# Design review: a minibinder against the ImmA/IrrE family metallo-endopeptidase from Bacillales

Target sequence: MGWIKEKVEGLYKKYNTRNPFTIAKKMNIQVFFWDLPTEIRGFYQYEKRNRFIFINNNLSYEDQLTVCAHELGHAILHTQINTSYMRTNTFLSVNKIEREANRFAAELLIPDSSFEESNNIYEIASLHQVPVELVKLKCEKLF

Starting binder sequence: MRRRTRELLARLERELRDPDSPEEFQSAFSRGLDALLAAGSSESDLSRALRIAVRFAFRFFFDQ

All structures and binding effects described here were predicted by computation rather than measured in a laboratory.

## Mutant 1: L50Q

L50Q, in the binder's third helix, left predicted binding about the same as in the starting design. The mutation exchanged a hydrophobic side chain for a polar amide capable of hydrogen bonding. Neither the starting design nor the mutant could be placed reliably on the target, so there were no trustworthy contacts to compare. The starting design remained the best design so far.

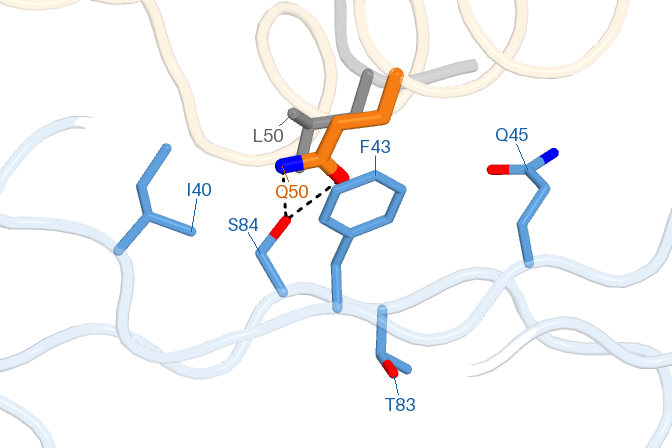
Binder mutation L50Q, with the old side chain in gray, the new one in orange, and target residues I40, F43, Q45, T83 and S84 in blue. The close-ups each come from a single predicted structure, whose polar contacts are dashed; a bond that most other predictions lack is treated as absent in the text.

## Mutant 2: A57L

With A57L, also in the third helix, predicted binding was essentially unchanged. Leucine offered more hydrophobic surface than alanine, but the binder's position on the target was uncertain with either residue. The mutation was not kept.

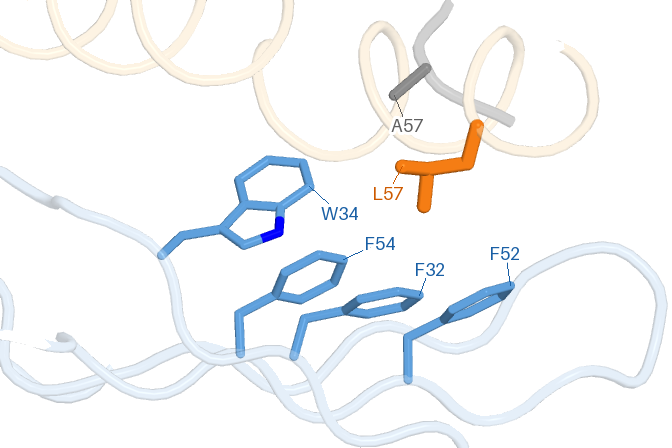
Binder mutation A57L with target residues F32, W34, F52 and F54.

## Mutant 3: F29W

Predicted binding became weaker with F29W, in the binder's second helix. Tryptophan preserved the aromatic character while adding bulk and a ring NH. The larger ring may have been harder to accommodate, but neither version had a dependable bound arrangement, so contacts could not explain the loss. The binder retained F29.

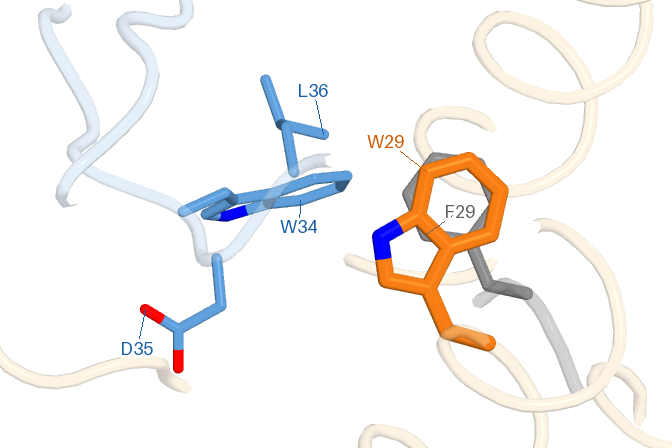
Binder mutation F29W with target residues W34, D35 and L36.

## Mutant 4: L37F

L37F, further along the second helix, made little difference to predicted binding. Trading a branched aliphatic side chain for a flat aromatic ring left the binding mode unresolved, and the leucine stayed.

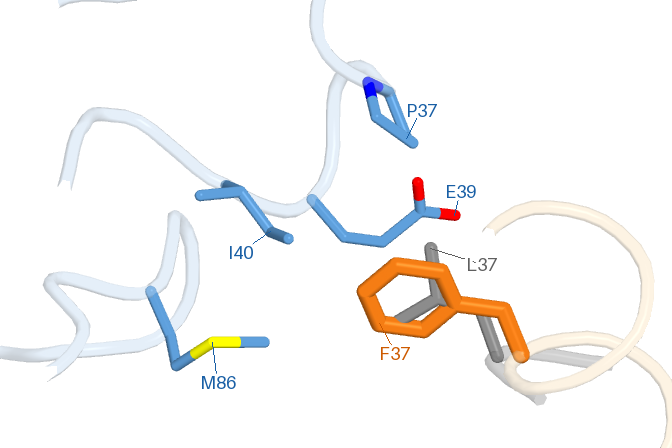
Binder mutation L37F with target residues P37, E39, I40 and M86.

## Mutant 5: F62Y

Predicted binding held about level with F62Y, in the loop at the binder's C-terminal end. Tyrosine added a hydroxyl to the ring, but no partner could be assigned to it because the binder still lacked a well-defined position. The mutation was set aside.

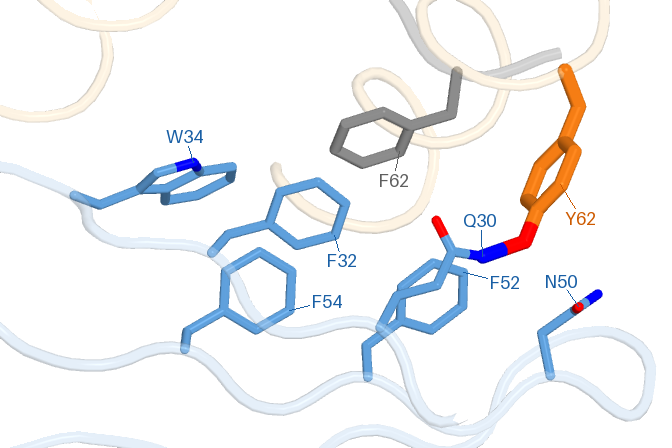
Binder mutation F62Y with target residues Q30, F32, W34, N50, F52 and F54.

## Mutant 6: F62L

F62L, at the same loop position, produced no clear change in predicted binding. Leucine removed the ring while keeping the site hydrophobic. With the complex uncertain for phenylalanine, tyrosine and leucine alike, no preference emerged, and the binder kept F62.

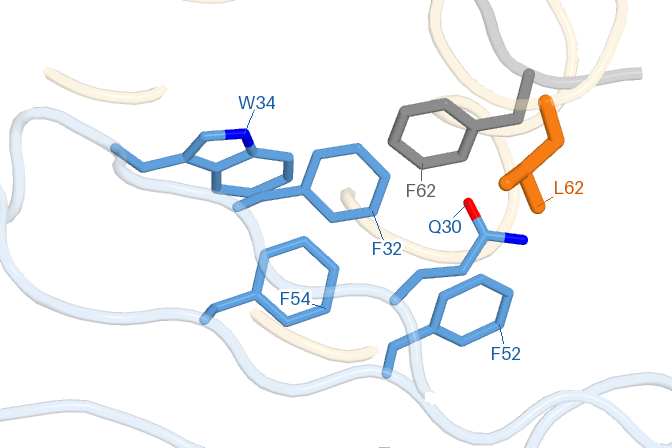
Binder mutation F62L with target residues Q30, F32, W34, F52 and F54.

## Mutant 7: F58M

The third-helix mutant F58M was predicted to bind about as well as the starting design. Methionine is more flexible than phenylalanine and can adapt to uneven hydrophobic surfaces, but neither residue gave a credible interface. The mutation was dropped.

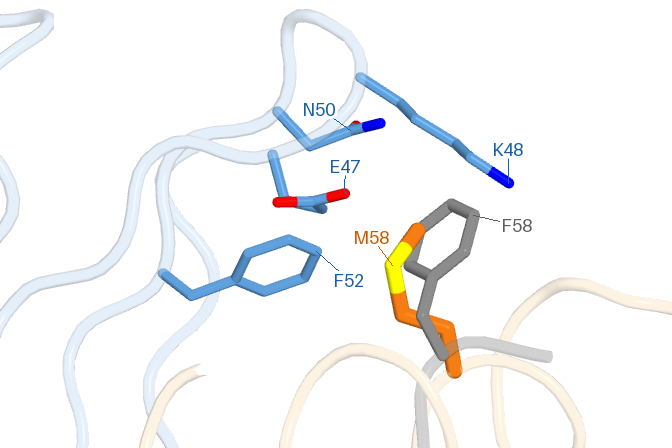
Binder mutation F58M with target residues E47, K48, N50 and F52.

## Mutant 8: L50I

L50I left predicted binding much as it was. The third-helix side chain kept its size and hydrophobicity, with its branch point moved closer to the backbone. How the binder met the target remained unclear, and the mutation was not adopted.

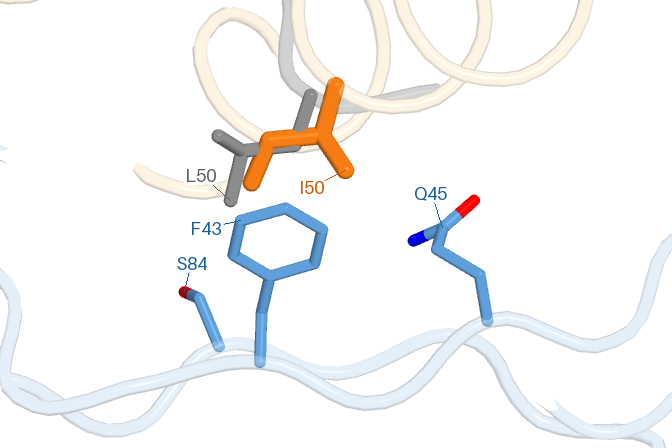
Binder mutation L50I with target residues F43, Q45 and S84.

## Mutant 9: L8I

In the binder's first helix, L8I had no appreciable effect on predicted binding. Such a conservative exchange can adjust how helices fit together, but no reliable target contacts could be read before or after it. The starting design was still the best design so far.

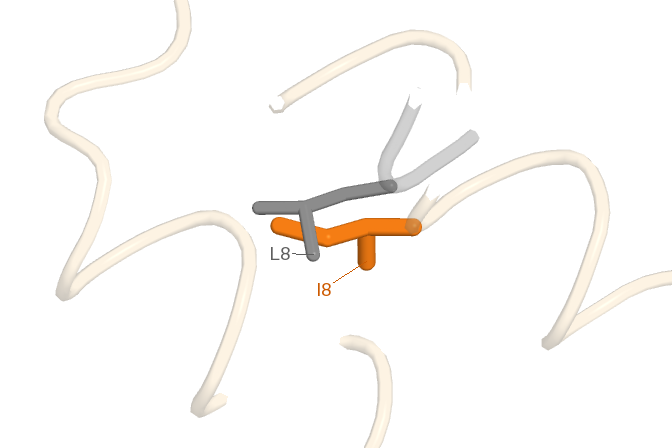
Binder mutation L8I, with no target residue close enough to be drawn.

## Mutant 10: R55K

Predicted binding was about the same after R55K, in the third helix. Lysine retained the positive charge while replacing arginine's broad guanidinium group with a compact amine. The binder's placement stayed in doubt, and the arginine was kept.

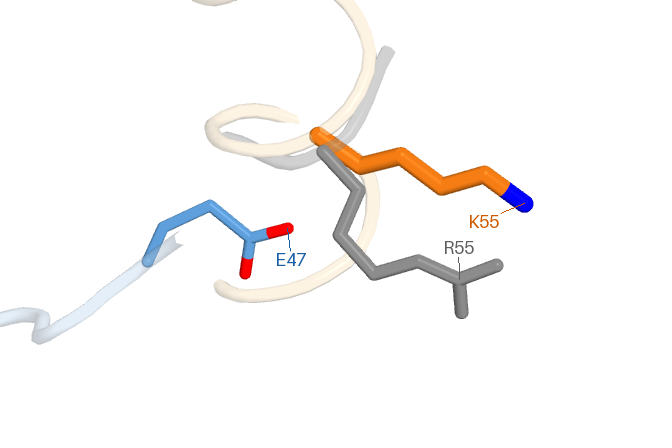
Binder mutation R55K with target residue E47.

## Mutant 11: S47H

S47H, early in the third helix, made predicted binding neither clearly stronger nor clearly weaker. Histidine supplied a polar ring in place of a small hydroxyl group, but both models were too uncertain to show an interaction. The mutation was not carried forward.

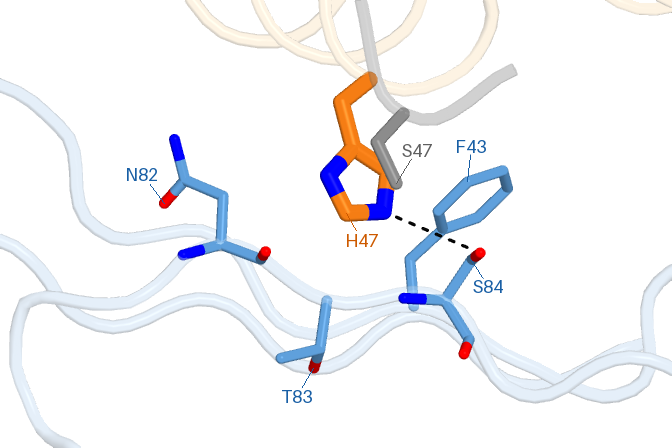
Binder mutation S47H with target residues F43, N82, T83 and S84.

## Mutant 12: L46I

At the neighboring binder position, L46I left predicted binding roughly unchanged. Reshaping this hydrophobic side chain did not settle the binder into a defined site, so the leucine remained.

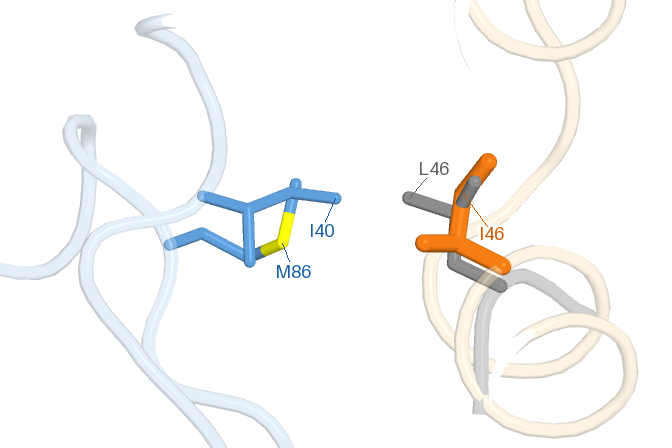
Binder mutation L46I with target residues I40 and M86.

## Mutant 13: D20P

With D20P, in the loop between the binder's first and second helices, predicted binding stayed close to that of the starting design. Proline removed a negative charge and would be expected to stiffen the loop, yet the bound orientation remained undetermined. The mutation was not retained.

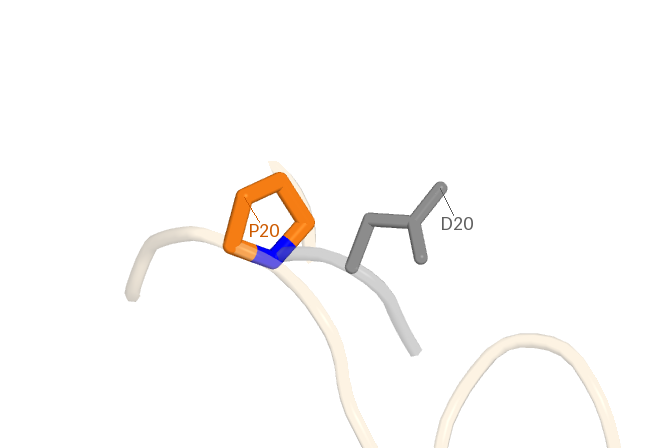
Binder mutation D20P, with no target residue near enough to be shown.

## Mutant 14: S30K

S30K, in the second helix, made predicted binding far stronger. With serine there, the binder had no reliable placement, whereas with lysine it took up a defined position on the target. Binder K30 lay along the target loop residues D35, L36 and P37 and formed a salt bridge with D35.

Lysine probably suited this loop in two ways. Its long hydrocarbon stem could rest against the nonpolar parts of the loop, and its charged tip could pair with the aspartate. Serine had neither the reach nor the charge, although this mutant alone could not show which mattered more. The S30K mutant became the best design so far.

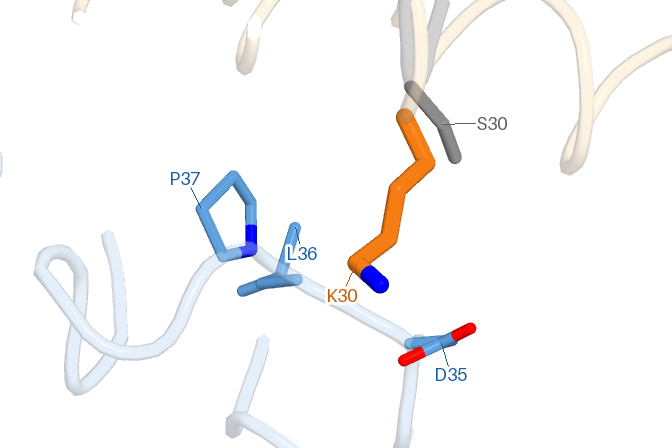
Binder mutation S30K with target residues D35, L36 and P37.

## Mutant 15: L33F

Adding L33F to the S30K design made predicted binding far weaker. Binder L33, about one helical turn from K30, had rested against target P37. Phenylalanine kept that contact and also reached target I40, but elsewhere on the helix binder F29 lost its contact with target W34, and binder L37 lost its contact with target P37.

The larger, more rigid ring may have acted as a wedge, shifting the second helix so that the residues one turn to either side no longer fitted. A gain at the mutated residue was therefore a poor guide to the interface as a whole. L33F was discarded, and the S30K mutant remained the best design so far.

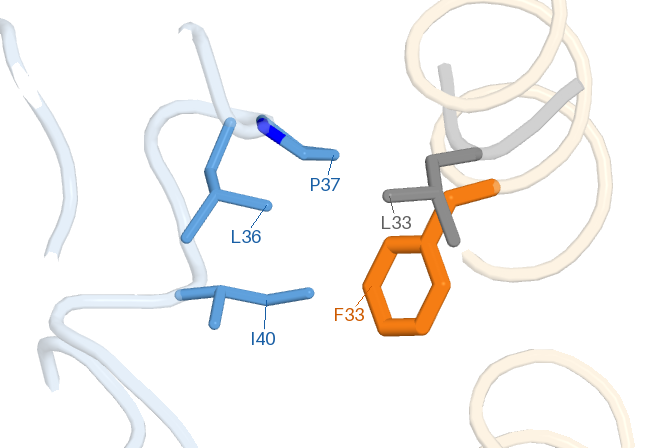
Binder mutation L33F with target residues L36, P37 and I40.

## Mutant 16: L50Q

On the S30K background, L50Q gave stronger predicted binding. Binder L50 had sat against F43, in a strand of the target. Glutamine preserved that contact and added a hydrogen bond to target S84. The site thus appeared to suit a side chain that could both lie against an aromatic ring and engage a polar neighbor, which leucine could not do.

Contacts also shifted elsewhere. Binder F29 now touched target F43, binder D34 met target P37, and binder L46 reached target M86, while binder V54 lost contact with target F43. The benefit may therefore have come from a reseating of both helices as well as from the hydrogen bond.

The same mutation had made no clear difference in the starting design, which suggested that glutamine helped only once K30 had positioned the binder. S30K+L50Q became the best design so far.

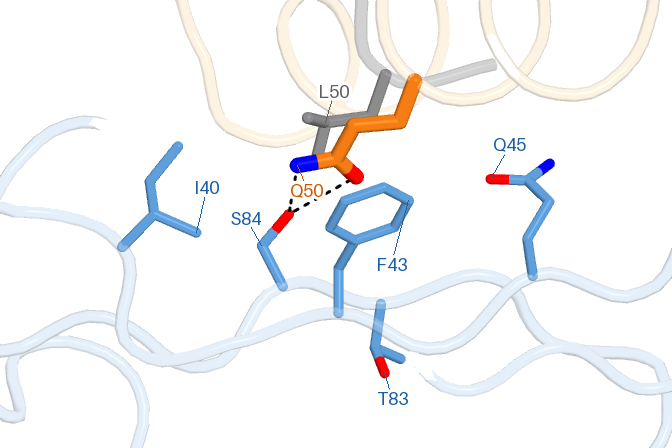
Binder mutation L50Q with target residues I40, F43, Q45, T83 and S84.

## Mutant 17: F58A

Predicted binding was stronger when F58A was added to S30K+L50Q. In the third helix, binder F58 had leaned on target F52, whereas alanine made no consistent contact with the target. Nearby binder residues gained contacts instead: F61 with target F32 and W34, and F62 with target F54.

A plausible reading was that the bulky ring at binder position 58 had held the end of the helix away from the aromatic surface of the target's strands. Alanine, which is small and favors helices, may have let F61 and F62 settle onto that surface. The mutation was kept.

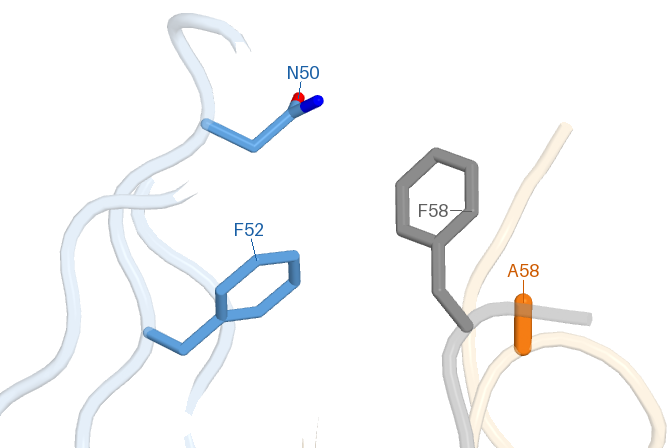
Binder mutation F58A with target residues N50 and F52.

## S30K+L50Q+F58A

The best design overall was S30K+L50Q+F58A. Its predicted binding was far stronger than that of the starting design, and its interface was modelled with confidence.

Final binder sequence: MRRRTRELLARLERELRDPDSPEEFQSAFKRGLDALLAAGSSESDLSRAQRIAVRFAARFFFDQ

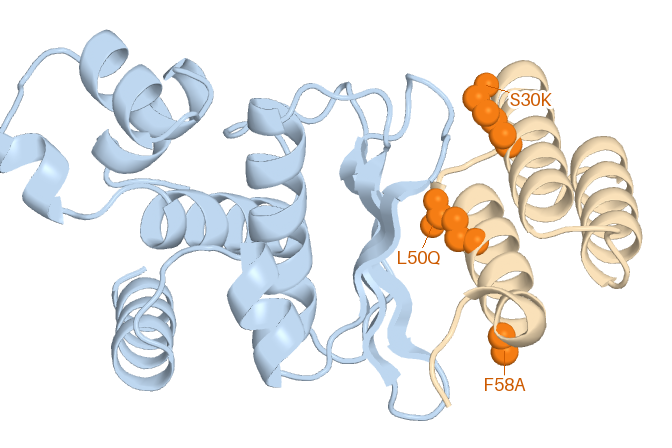
The whole final complex, with the target in pale blue, the binder in pale orange, and the side chains changed by S30K+L50Q+F58A as orange spheres.

## What the predictions favored for this target

In the final model, the binder's second helix covered target W34 and the loop after it. Binder F25 and Q26 met target W34, and binder F29 spanned target W34, L36 and F43. Binder K30, L33, D34 and L37 gathered around target P37, with L33 also reaching target I40 and L37 reaching target E39.

On this helix, the predictions favored a long, positively charged side chain at position 30 and leucine over phenylalanine at position 33. Binder K30 still lay along target D35, L36 and P37 in the final model, but its salt bridge was no longer evident, so its length may have mattered as much as its charge. Binder D34 sat close to the like-charged target E39, a possible repulsion that no mutant tested.

The binder's third helix and tail covered the target's strands. Binder L46 touched target M86, binder R51 formed a salt bridge with target E47, and binder V54 nestled among target Q45, E47, F52 and F54. Binder F61 and F62 together engaged the aromatic patch of target F32, W34, F52 and F54. These contacts suggested hydrophobic side chains at binder positions 46, 54, 61 and 62 and a positive charge at 51, though none was varied once the binder had a defined position. Direct comparisons favored glutamine at binder position 50, against target F43 and hydrogen bonded to target S84, and a small residue at position 58.

The main thing to avoid in these predictions was excess aromatic bulk on the binder: phenylalanine at 33 or 58 and, on the less certain evidence of the starting design, tryptophan at 29. Neutral results obtained before the binder had a defined position were weak evidence that a site did not matter, as L50Q showed. Overall, the predictions favored side chains that appeared to let their neighbors reach the target, even at the cost of a contact of their own.